# A nanobody against a Uma2 family endonuclease

Let us begin with a methionine. It sat on a helix of our target, a Uma2 family endonuclease from Eubacteriales, surrounded by side chains of the starting nanobody. Every structure and binding outcome here was computed, and none was measured in an experiment.

The target: MALEKKEEWKTIADVEALPEGTRAELIDGEIFYNMAAPTVVHQEIVGFLTRKIGNYIESNNGKCKVYPAPFDVQLSANDKYNLVQPDVTVVCDRDKLSNGKRCIGAPDWVIEVVSPSTENNDYIRKLMKYSMAGVREYWIIDPKNDRIVVYNLEMGLQAGAFDPPKTLKEKVKVNIYPELEIDFSQLEL

The starting nanobody: EVQLVESGGGLVQPGGSLRLSCAASGFSSRAAMWAWFRQAPGKEREFVAESQLGRRTVYGASVVGRFTMSRDDSKNTVYLQMNSLRAEDTAVYYCAAVLVVGDDDLGVYWGQGTLVTVSS

This is the structural model for those sequences.
Amino acid sequence: MALEKKEEWKTIADVEALPEGTRAELIDGEIFYNMAAPTVVHQEIVGFLTRKIGNYIESNNGKCKVYPAPFDVQLSANDKYNLVQPDVTVVCDRDKLSNGKRCIGAPDWVIEVVSPSTENNDYIRKLMKYSMAGVREYWIIDPKNDRIVVYNLEMGLQAGAFDPPKTLKEKVKVNIYPELEIDFSQLEL
Amino acid sequence: EVQLVESGGGLVQPGGSLRLSCAASGFSSRAAMWAWFRQAPGKEREFVAESQLGRRTVYGASVVGRFTMSRDDSKNTVYLQMNSLRAEDTAVYYCAAVLVVGDDDLGVYWGQGTLVTVSS
């Protein structure tokens, strides 16, 4: 009698084998699908941020790169069980991009925009993962609830969002780039 | 102020065992998540284990089967039982927690770490 054992730890290779166009993340060997098409609001926010951050980078020194999703991030080179796809990713250490496929190592800044397909995402676990990997700044933008939560992950033995959330009508300072302020009042939704 | 304090590190021979603990103080009893990480000199931090309420404990691939994490929420304390230790387990071990502070705000807190040296 043959026993069929199905015990699978999914890897980055398993995510890469998914059908073309599938948006998915891998967290601790489990695949999480983001199958809904992005909304207009989601795309407006991602496009706005990509433009504002990109213009700042070009105007100032050109060291960092900004990428809108889809863009894969492997938070540690030694970790084949985790692959995230943030909505906007900023990477200042170009060596993390040298493989030509994805960011390998922690980005400096990660931004996620909540959508209907992602509203149940485990942002608690992502907050821990980003903090652990050495991500310096993490934003969660929730247009449905008109809030922007900014996590400063460089604050010594504690990090977090200790200031009140901002709205999509306010100016938001970027902790890792003190000369950069994102003025969301310029964003028409 | 919230503080996380690790203890239990030390020198141990290959194949040996150690038990680490991490206690939170200055915190109400609502921890959303606990985790263990480690960092060897000159290397990136490495995920070791995490425990989130309502989910299975998750282990890093390099330690699964050898390390066991447990938590005691009544004492705001987590433990890491490390068995079959190897030289590559030598690192500073950090505990971390995601805590609910104030009205649903989240904070991430780190201990200062405890050194584990595995050497013959």

That methionine was the target's Met128, numbering each chain sequentially rather than by an antibody scheme. The binder's Met33, Ala35, Phe37, Ala96 and Val98 gathered around it. Nearby, the binder's Val108 and Trp110 made backbone hydrogen bonds to the target's Ala159 and Leu157, while CDR2 faced a charged patch. Each step edited the running best and was compared with it.

## Step 1: p.Ala35Gly/p.Gln52Arg/p.Val108Phe

With these edits the nanobody was far less likely to bind, by the model, and no reliable pose emerged. Ala35 in CDR1 had touched the target's Met128, Gln52 in CDR2 had hydrogen-bonded to Asp122, and Val108 in CDR3 had rested against Leu127 and Ser131. Phenylalanine may have been too bulky, but no edit was isolated.

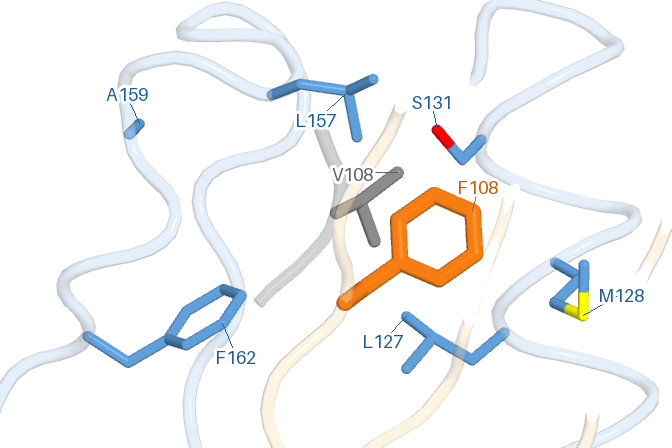
The binder's p.Val108Phe near the target's Leu127, Ser131 and Ala159, with the old side chain gray, the new one orange and target residues blue. These views use one predicted model apiece and draw its polar contacts as dashes; the text goes by what most predictions agree on, which may be fewer bonds.

## Step 2: p.Glu50Gly/p.Gln52Ser/p.Leu106Glu

This variant came out far behind in the prediction, without a trustworthy pose. Glu50 in CDR2 had lain near the target's Asp28 and Arg125, and Leu106 in CDR3 against Leu127 and Tyr151. Burying a charge among such hydrophobic neighbors is usually costly, though shortening positions 50 and 52 could also have mattered.

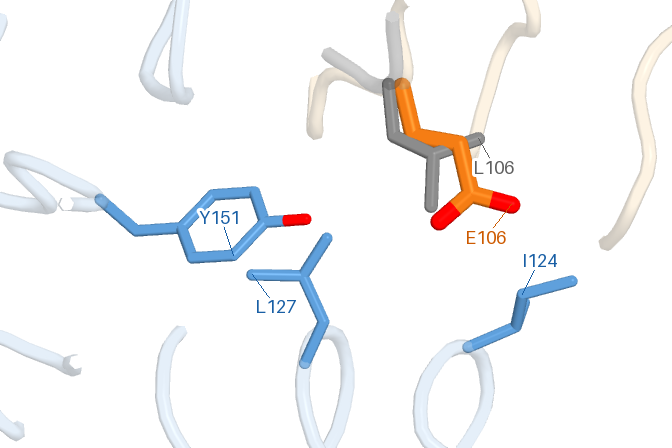
The binder's p.Leu106Glu, laid onto the earlier design's pose, with the target's Ile124, Leu127 and Tyr151.

## Step 3: p.Ala35Ser/p.Leu106Asn/p.Tyr109Ile

Predicted binding was reduced. Ser35 still touched the target's Met128, but Asn106 lost Leu127 and only grazed Tyr151 and Phe162. In CDR3, Ile109 kept Gln158 and traded Phe162 for Ala159. The backbone hydrogen bonds from binder residues 108 and 110 vanished, suggesting that the edits together had loosened this edge.

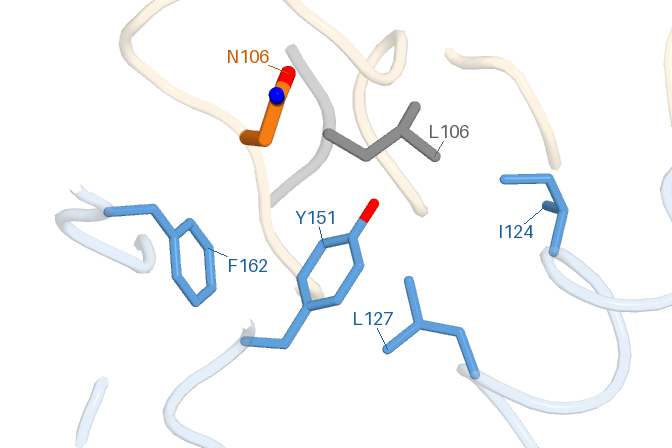
The binder's p.Leu106Asn with the target's Leu127, Tyr151 and Phe162.

## Step 4: p.Met33Leu/p.Arg56Pro/p.Asp104Gly

This combination was predicted to bind more tightly and became the running best. Leu33 in CDR1 kept methionine's partners, the target's Ile124, Arg125 and Met128. Position 56 in CDR2 had no steady contact before or after, and Gly104 in CDR3 newly brushed Arg147. The binder's Gln52 switched its hydrogen bond from Asp122 to the Asn121 backbone. These small shifts neither explained the gain nor singled out an edit.

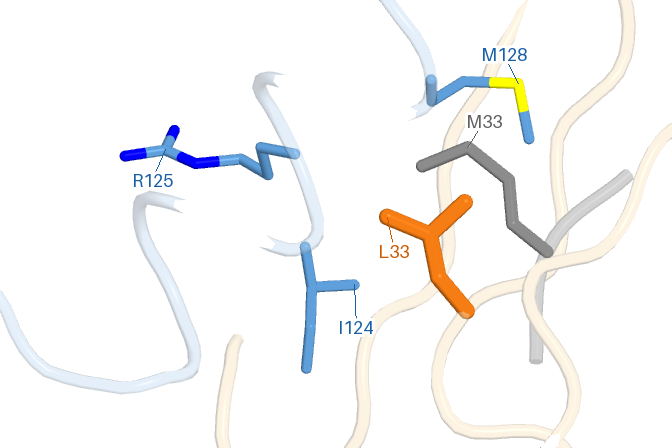
The binder's p.Met33Leu with the target's Ile124, Arg125 and Met128.

## Step 5: p.Val98Thr

This single edit in CDR3 sharply reduced predicted binding. Valine had nestled against the target's Ile124, Leu127 and Met128, whereas threonine retained only Ile124. The two are nearly the same shape, with a hydroxyl replacing a methyl, so the likely problem was polarity in a greasy spot.

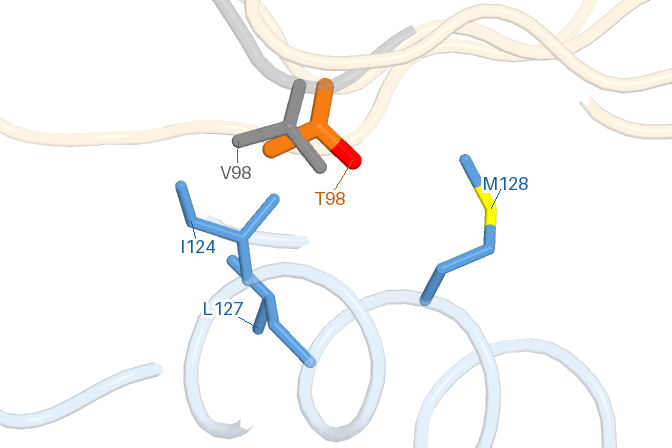
The binder's p.Val98Thr with the target's Ile124, Leu127 and Met128.

## Step 6: p.Ala32Asn/p.Arg55Phe/p.Tyr59Arg

Here the model judged binding much less likely. Asn32 in CDR1 lost alanine's contact with the target's Ile124. In CDR2, Arg55 had by now formed a salt bridge with Glu30, which Phe55 gave up to lean on Asn121. Arg59 replaced a glancing contact with Trp9 by a salt bridge to Glu4, evidently not enough to compensate.

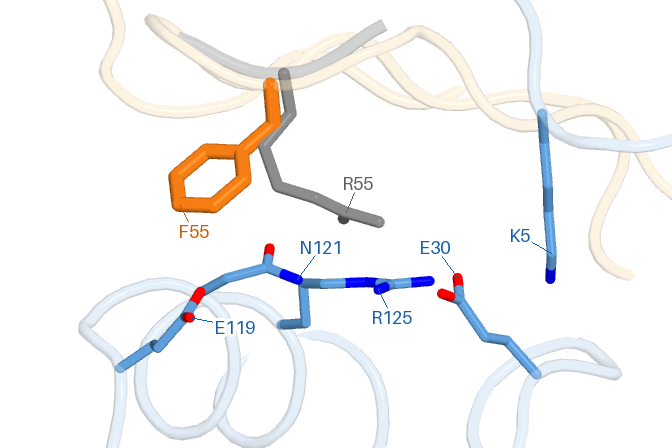
The binder's p.Arg55Phe with the target's Glu30, Asn121 and Arg125.

## Step 7: p.Ala96Ile/p.Val98Ile/p.Leu106Ile

These CDR3 edits left the design far behind in the prediction. Ile96 lost alanine's contact with the target's Met128, and both Ile98 and Ile106 lost Leu127, although the loop gained hydrogen bonds to Arg147. Every replacement was hydrophobic, so shape probably mattered as well as greasiness.

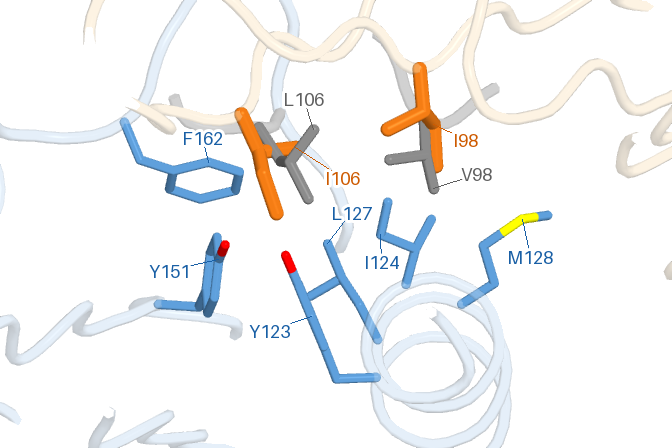
The binder's p.Leu106Ile and p.Val98Ile with the target's Ile124, Leu127, Met128 and Tyr151.

## Step 8: p.Glu50Arg

The nanobody was predicted to bind more weakly. Glu50 had sat near a like charge, the target's Asp28, and arginine turned that into a salt bridge. But it also came close to the positive Arg125 and Lys129, while the binder's Ala35 lost Met128. One repulsion had apparently been traded for others.

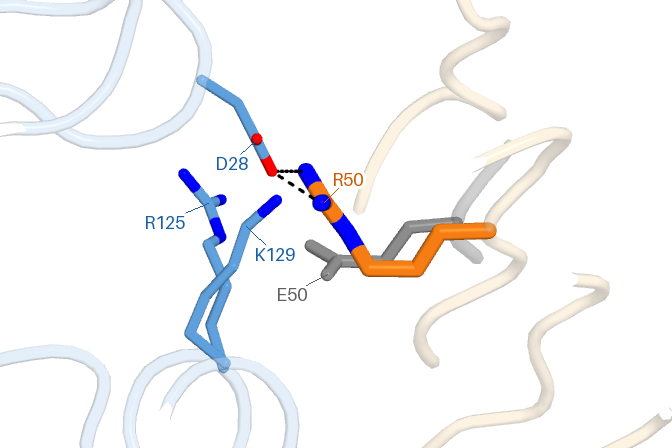
The binder's p.Glu50Arg with the target's Asp28, Arg125 and Lys129.

## Step 9: p.Asp105Leu

Predicted binding improved, and this edit was carried forward. Asp105 in CDR3 had formed a salt bridge with the target's Arg147 and touched Pro165. Leucine surrendered the bridge but lay against Arg147, Val149, Phe162 and Pro165, while the binder's Asp103 backbone hydrogen-bonded to Arg147. Covering this largely hydrophobic patch seemed worth more than the charge pair.

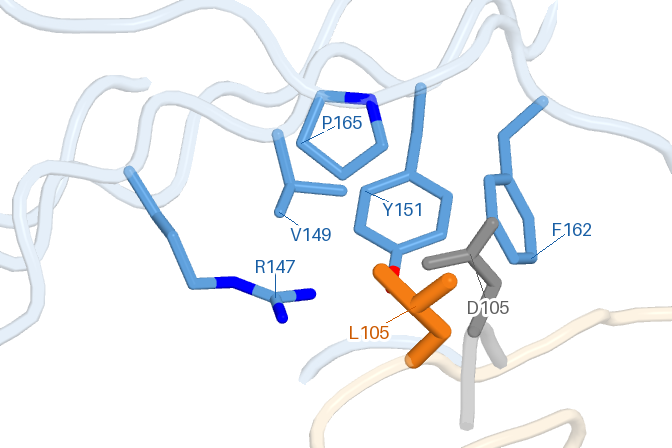
The binder's p.Asp105Leu with the target's Arg147, Val149, Phe162 and Pro165.

## Step 10: p.Val58Ile

This variant came out ahead in the prediction and became the running best. Val58 in CDR2 had rested on the target's Trp9, and isoleucine kept that contact while also reaching Asp28. Its extra carbon plausibly filled a little more space.

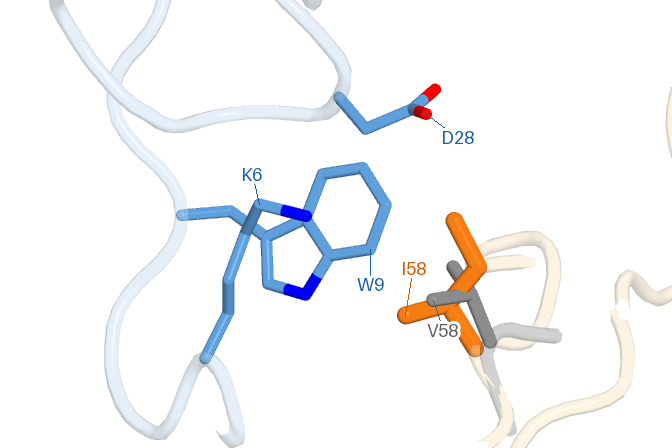
The binder's p.Val58Ile with the target's Trp9 and Asp28.

## Step 11: p.Thr57Ile

Predicted binding was essentially unchanged, and the edit was not kept. Neither side chain at this CDR2 position made steady contact with the target, so the added hydrophobic surface presumably had nothing to cover.

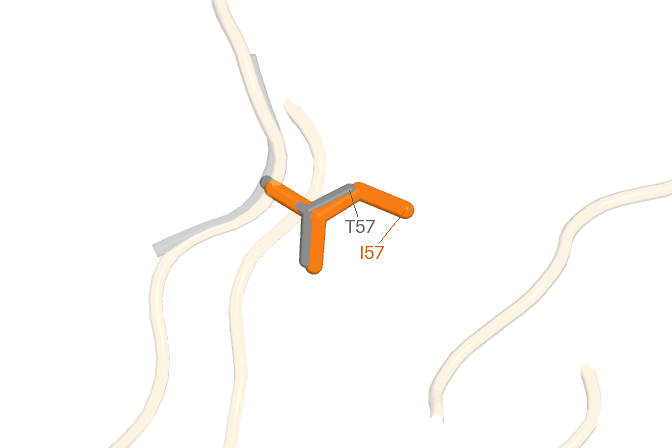
The binder's p.Thr57Ile, with no target residue close enough to be drawn.

## Step 12: p.Arg55Tyr/p.Gly107Tyr/p.Val108Ala

The model found this variant far less likely to bind and could not place it with confidence. Tyrosine removed the charge that had paired with the target's Glu30. In CDR3, a large ring replaced Gly107, which had skimmed Ala159 and Gly160, and alanine shortened the side chain facing Leu127, Met128 and Ser131.

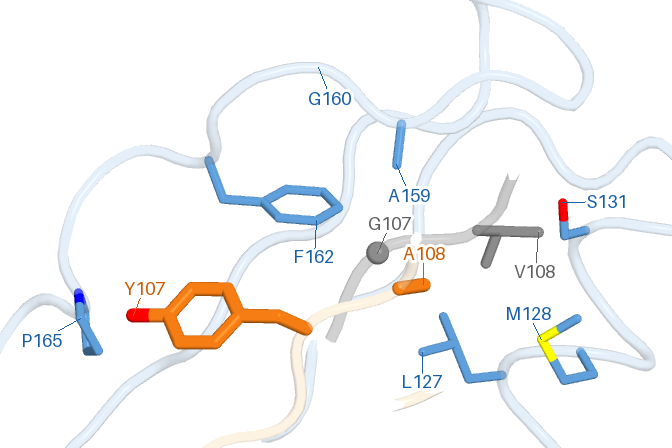
The binder's p.Val108Ala and p.Gly107Tyr with the target's Leu127, Ser131, Ala159 and Gly160.

## Step 13: p.Arg55Tyr

Alone, this edit reduced predicted binding. Tyrosine hydrogen-bonded to the target's Asn121 and escaped arginine's repulsion from Arg125, but lost the Glu30 salt bridge, which apparently counted for more. The loss was milder than in step 12, implicating one or both CDR3 edits there.

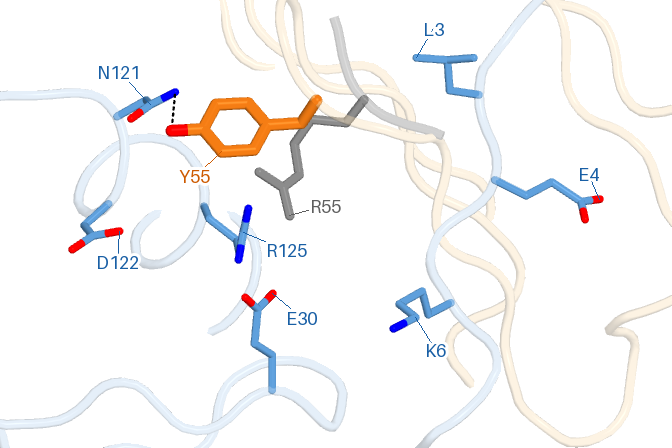
The binder's p.Arg55Tyr with the target's Glu30, Asn121 and Arg125.

## Step 14: p.Tyr59Ile/p.Leu106Val/p.Val108Leu

This trio was predicted to bind much more weakly. Ile59 gained a backbone hydrogen bond to the target's Trp9. Val106, however, lost leucine's packing against Ile124, Leu127 and Tyr151 and its backbone bond to Ala161, making only a backbone bond to Tyr151. Leu108 lost Ser131 and the bond to Ala159. Even conservative swaps seemed to unseat CDR3, though none was isolated.

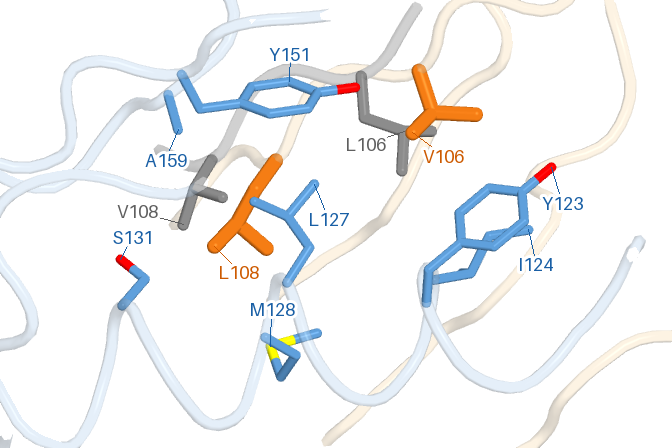
The binder's p.Val108Leu and p.Leu106Val with the target's Leu127, Ser131, Tyr151 and Ala159.

## Step 15: p.Tyr59Asn

The design fell behind in the prediction. Tyrosine had only grazed the target's Trp9, and asparagine grazed Trp9 and Glu4, which explained little. The neighboring binder residue, Ile58, lost Asp28, so the tyrosine may have helped position CDR2.

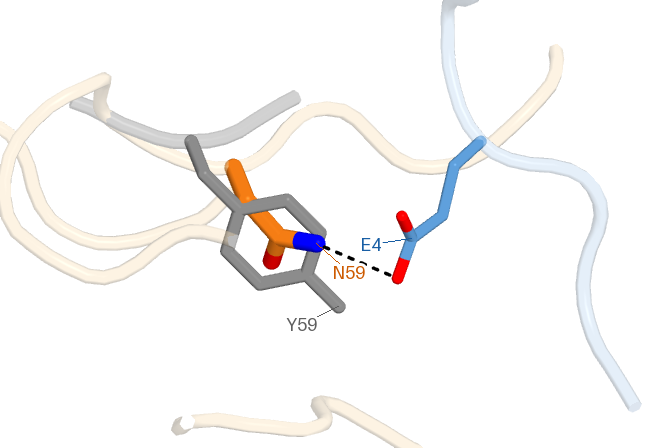
The binder's p.Tyr59Asn with the target's Glu4.

## Step 16: p.Leu33Asp/p.Leu106Phe/p.Gly107Leu

Predicted binding dropped steeply, and no dependable pose remained. Aspartate put a charge where Leu33 had covered the target's Ile124 and Met128. Phe106 and Leu107 added bulk where the binder had run close to Leu127, Tyr151 and Gly160. Any of these could have been responsible.

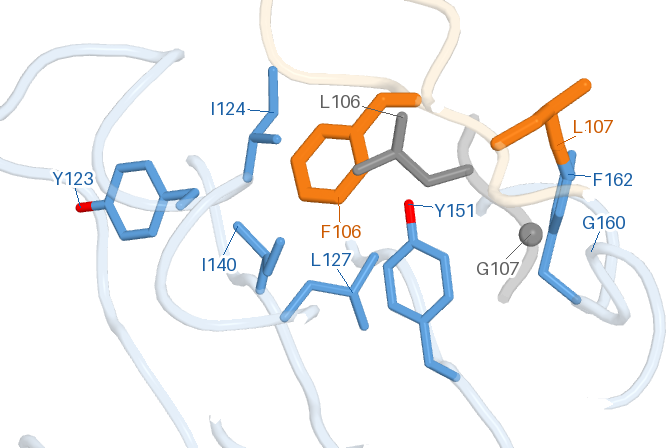
The binder's p.Leu106Phe and p.Gly107Leu with the target's Leu127, Tyr151 and Gly160.

## Step 17: p.Ile58Gln

By the model, this variant was less likely to bind. Glutamine kept the target's Trp9 but lost Asp28. Farther away, the binder's Leu105 lost Val149, and Leu106 lost Leu127 and Tyr151. Taken with step 10, this suggested that isoleucine fitted better than either a smaller or a polar side chain.

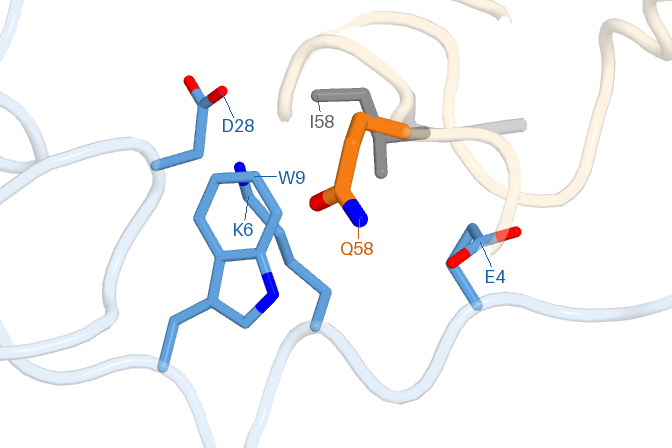
The binder's p.Ile58Gln with the target's Trp9 and Asp28.

## The final design

The best design came from step 10 and carried p.Met33Leu/p.Arg56Pro/p.Val58Ile/p.Asp104Gly/p.Asp105Leu. It came out far ahead of the start in the prediction, with a confidently modelled interface.

Its sequence: EVQLVESGGGLVQPGGSLRLSCAASGFSSRAALWAWFRQAPGKEREFVAESQLGRPTIYGASVVGRFTMSRDDSKNTVYLQMNSLRAEDTAVYYCAAVLVVGDGLLGVYWGQGTLVTVSS

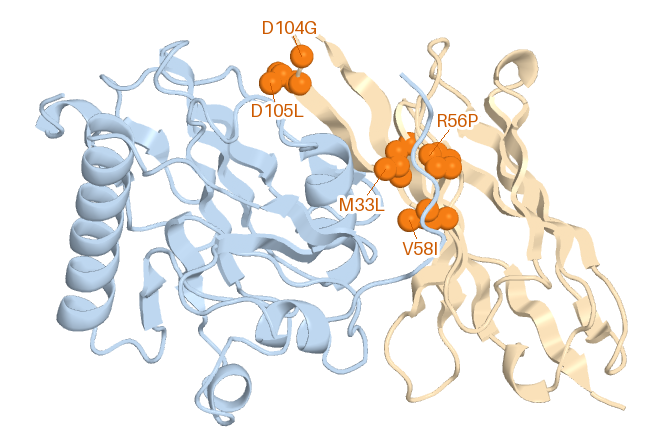
The whole final complex, with the target pale blue, the binder pale orange and side chains that differ from the start as orange spheres.

## What this target wanted

So what did the predictions favor? Above all, they favored closely fitted hydrophobic side chains over the target's Ile124, Leu127, Met128 and Met132, supplied by the binder's Leu33, Phe37, Ala96, Val98, Leu106 and Val108. Alongside, binder residues 106, 108 and 110 made backbone hydrogen bonds to the target's Ala161, Ala159 and Leu157.

At the edges, single edits supported leucine at binder position 105 over the target's Val149 and Pro165, isoleucine at 58 against Trp9, and arginine at 55 opposite Glu30. Tyrosine was preferred to asparagine at 59.

The predictions argued against a hydroxyl at binder position 98, a polar amide at 58, and arginine at 50, where the target offered mixed charges. They also disfavored every variant that changed Leu106, Gly107 or Val108, although those edits always came with others. A new salt bridge was no guarantee of better predicted binding, and well-fitted hydrophobic contact was the safer choice.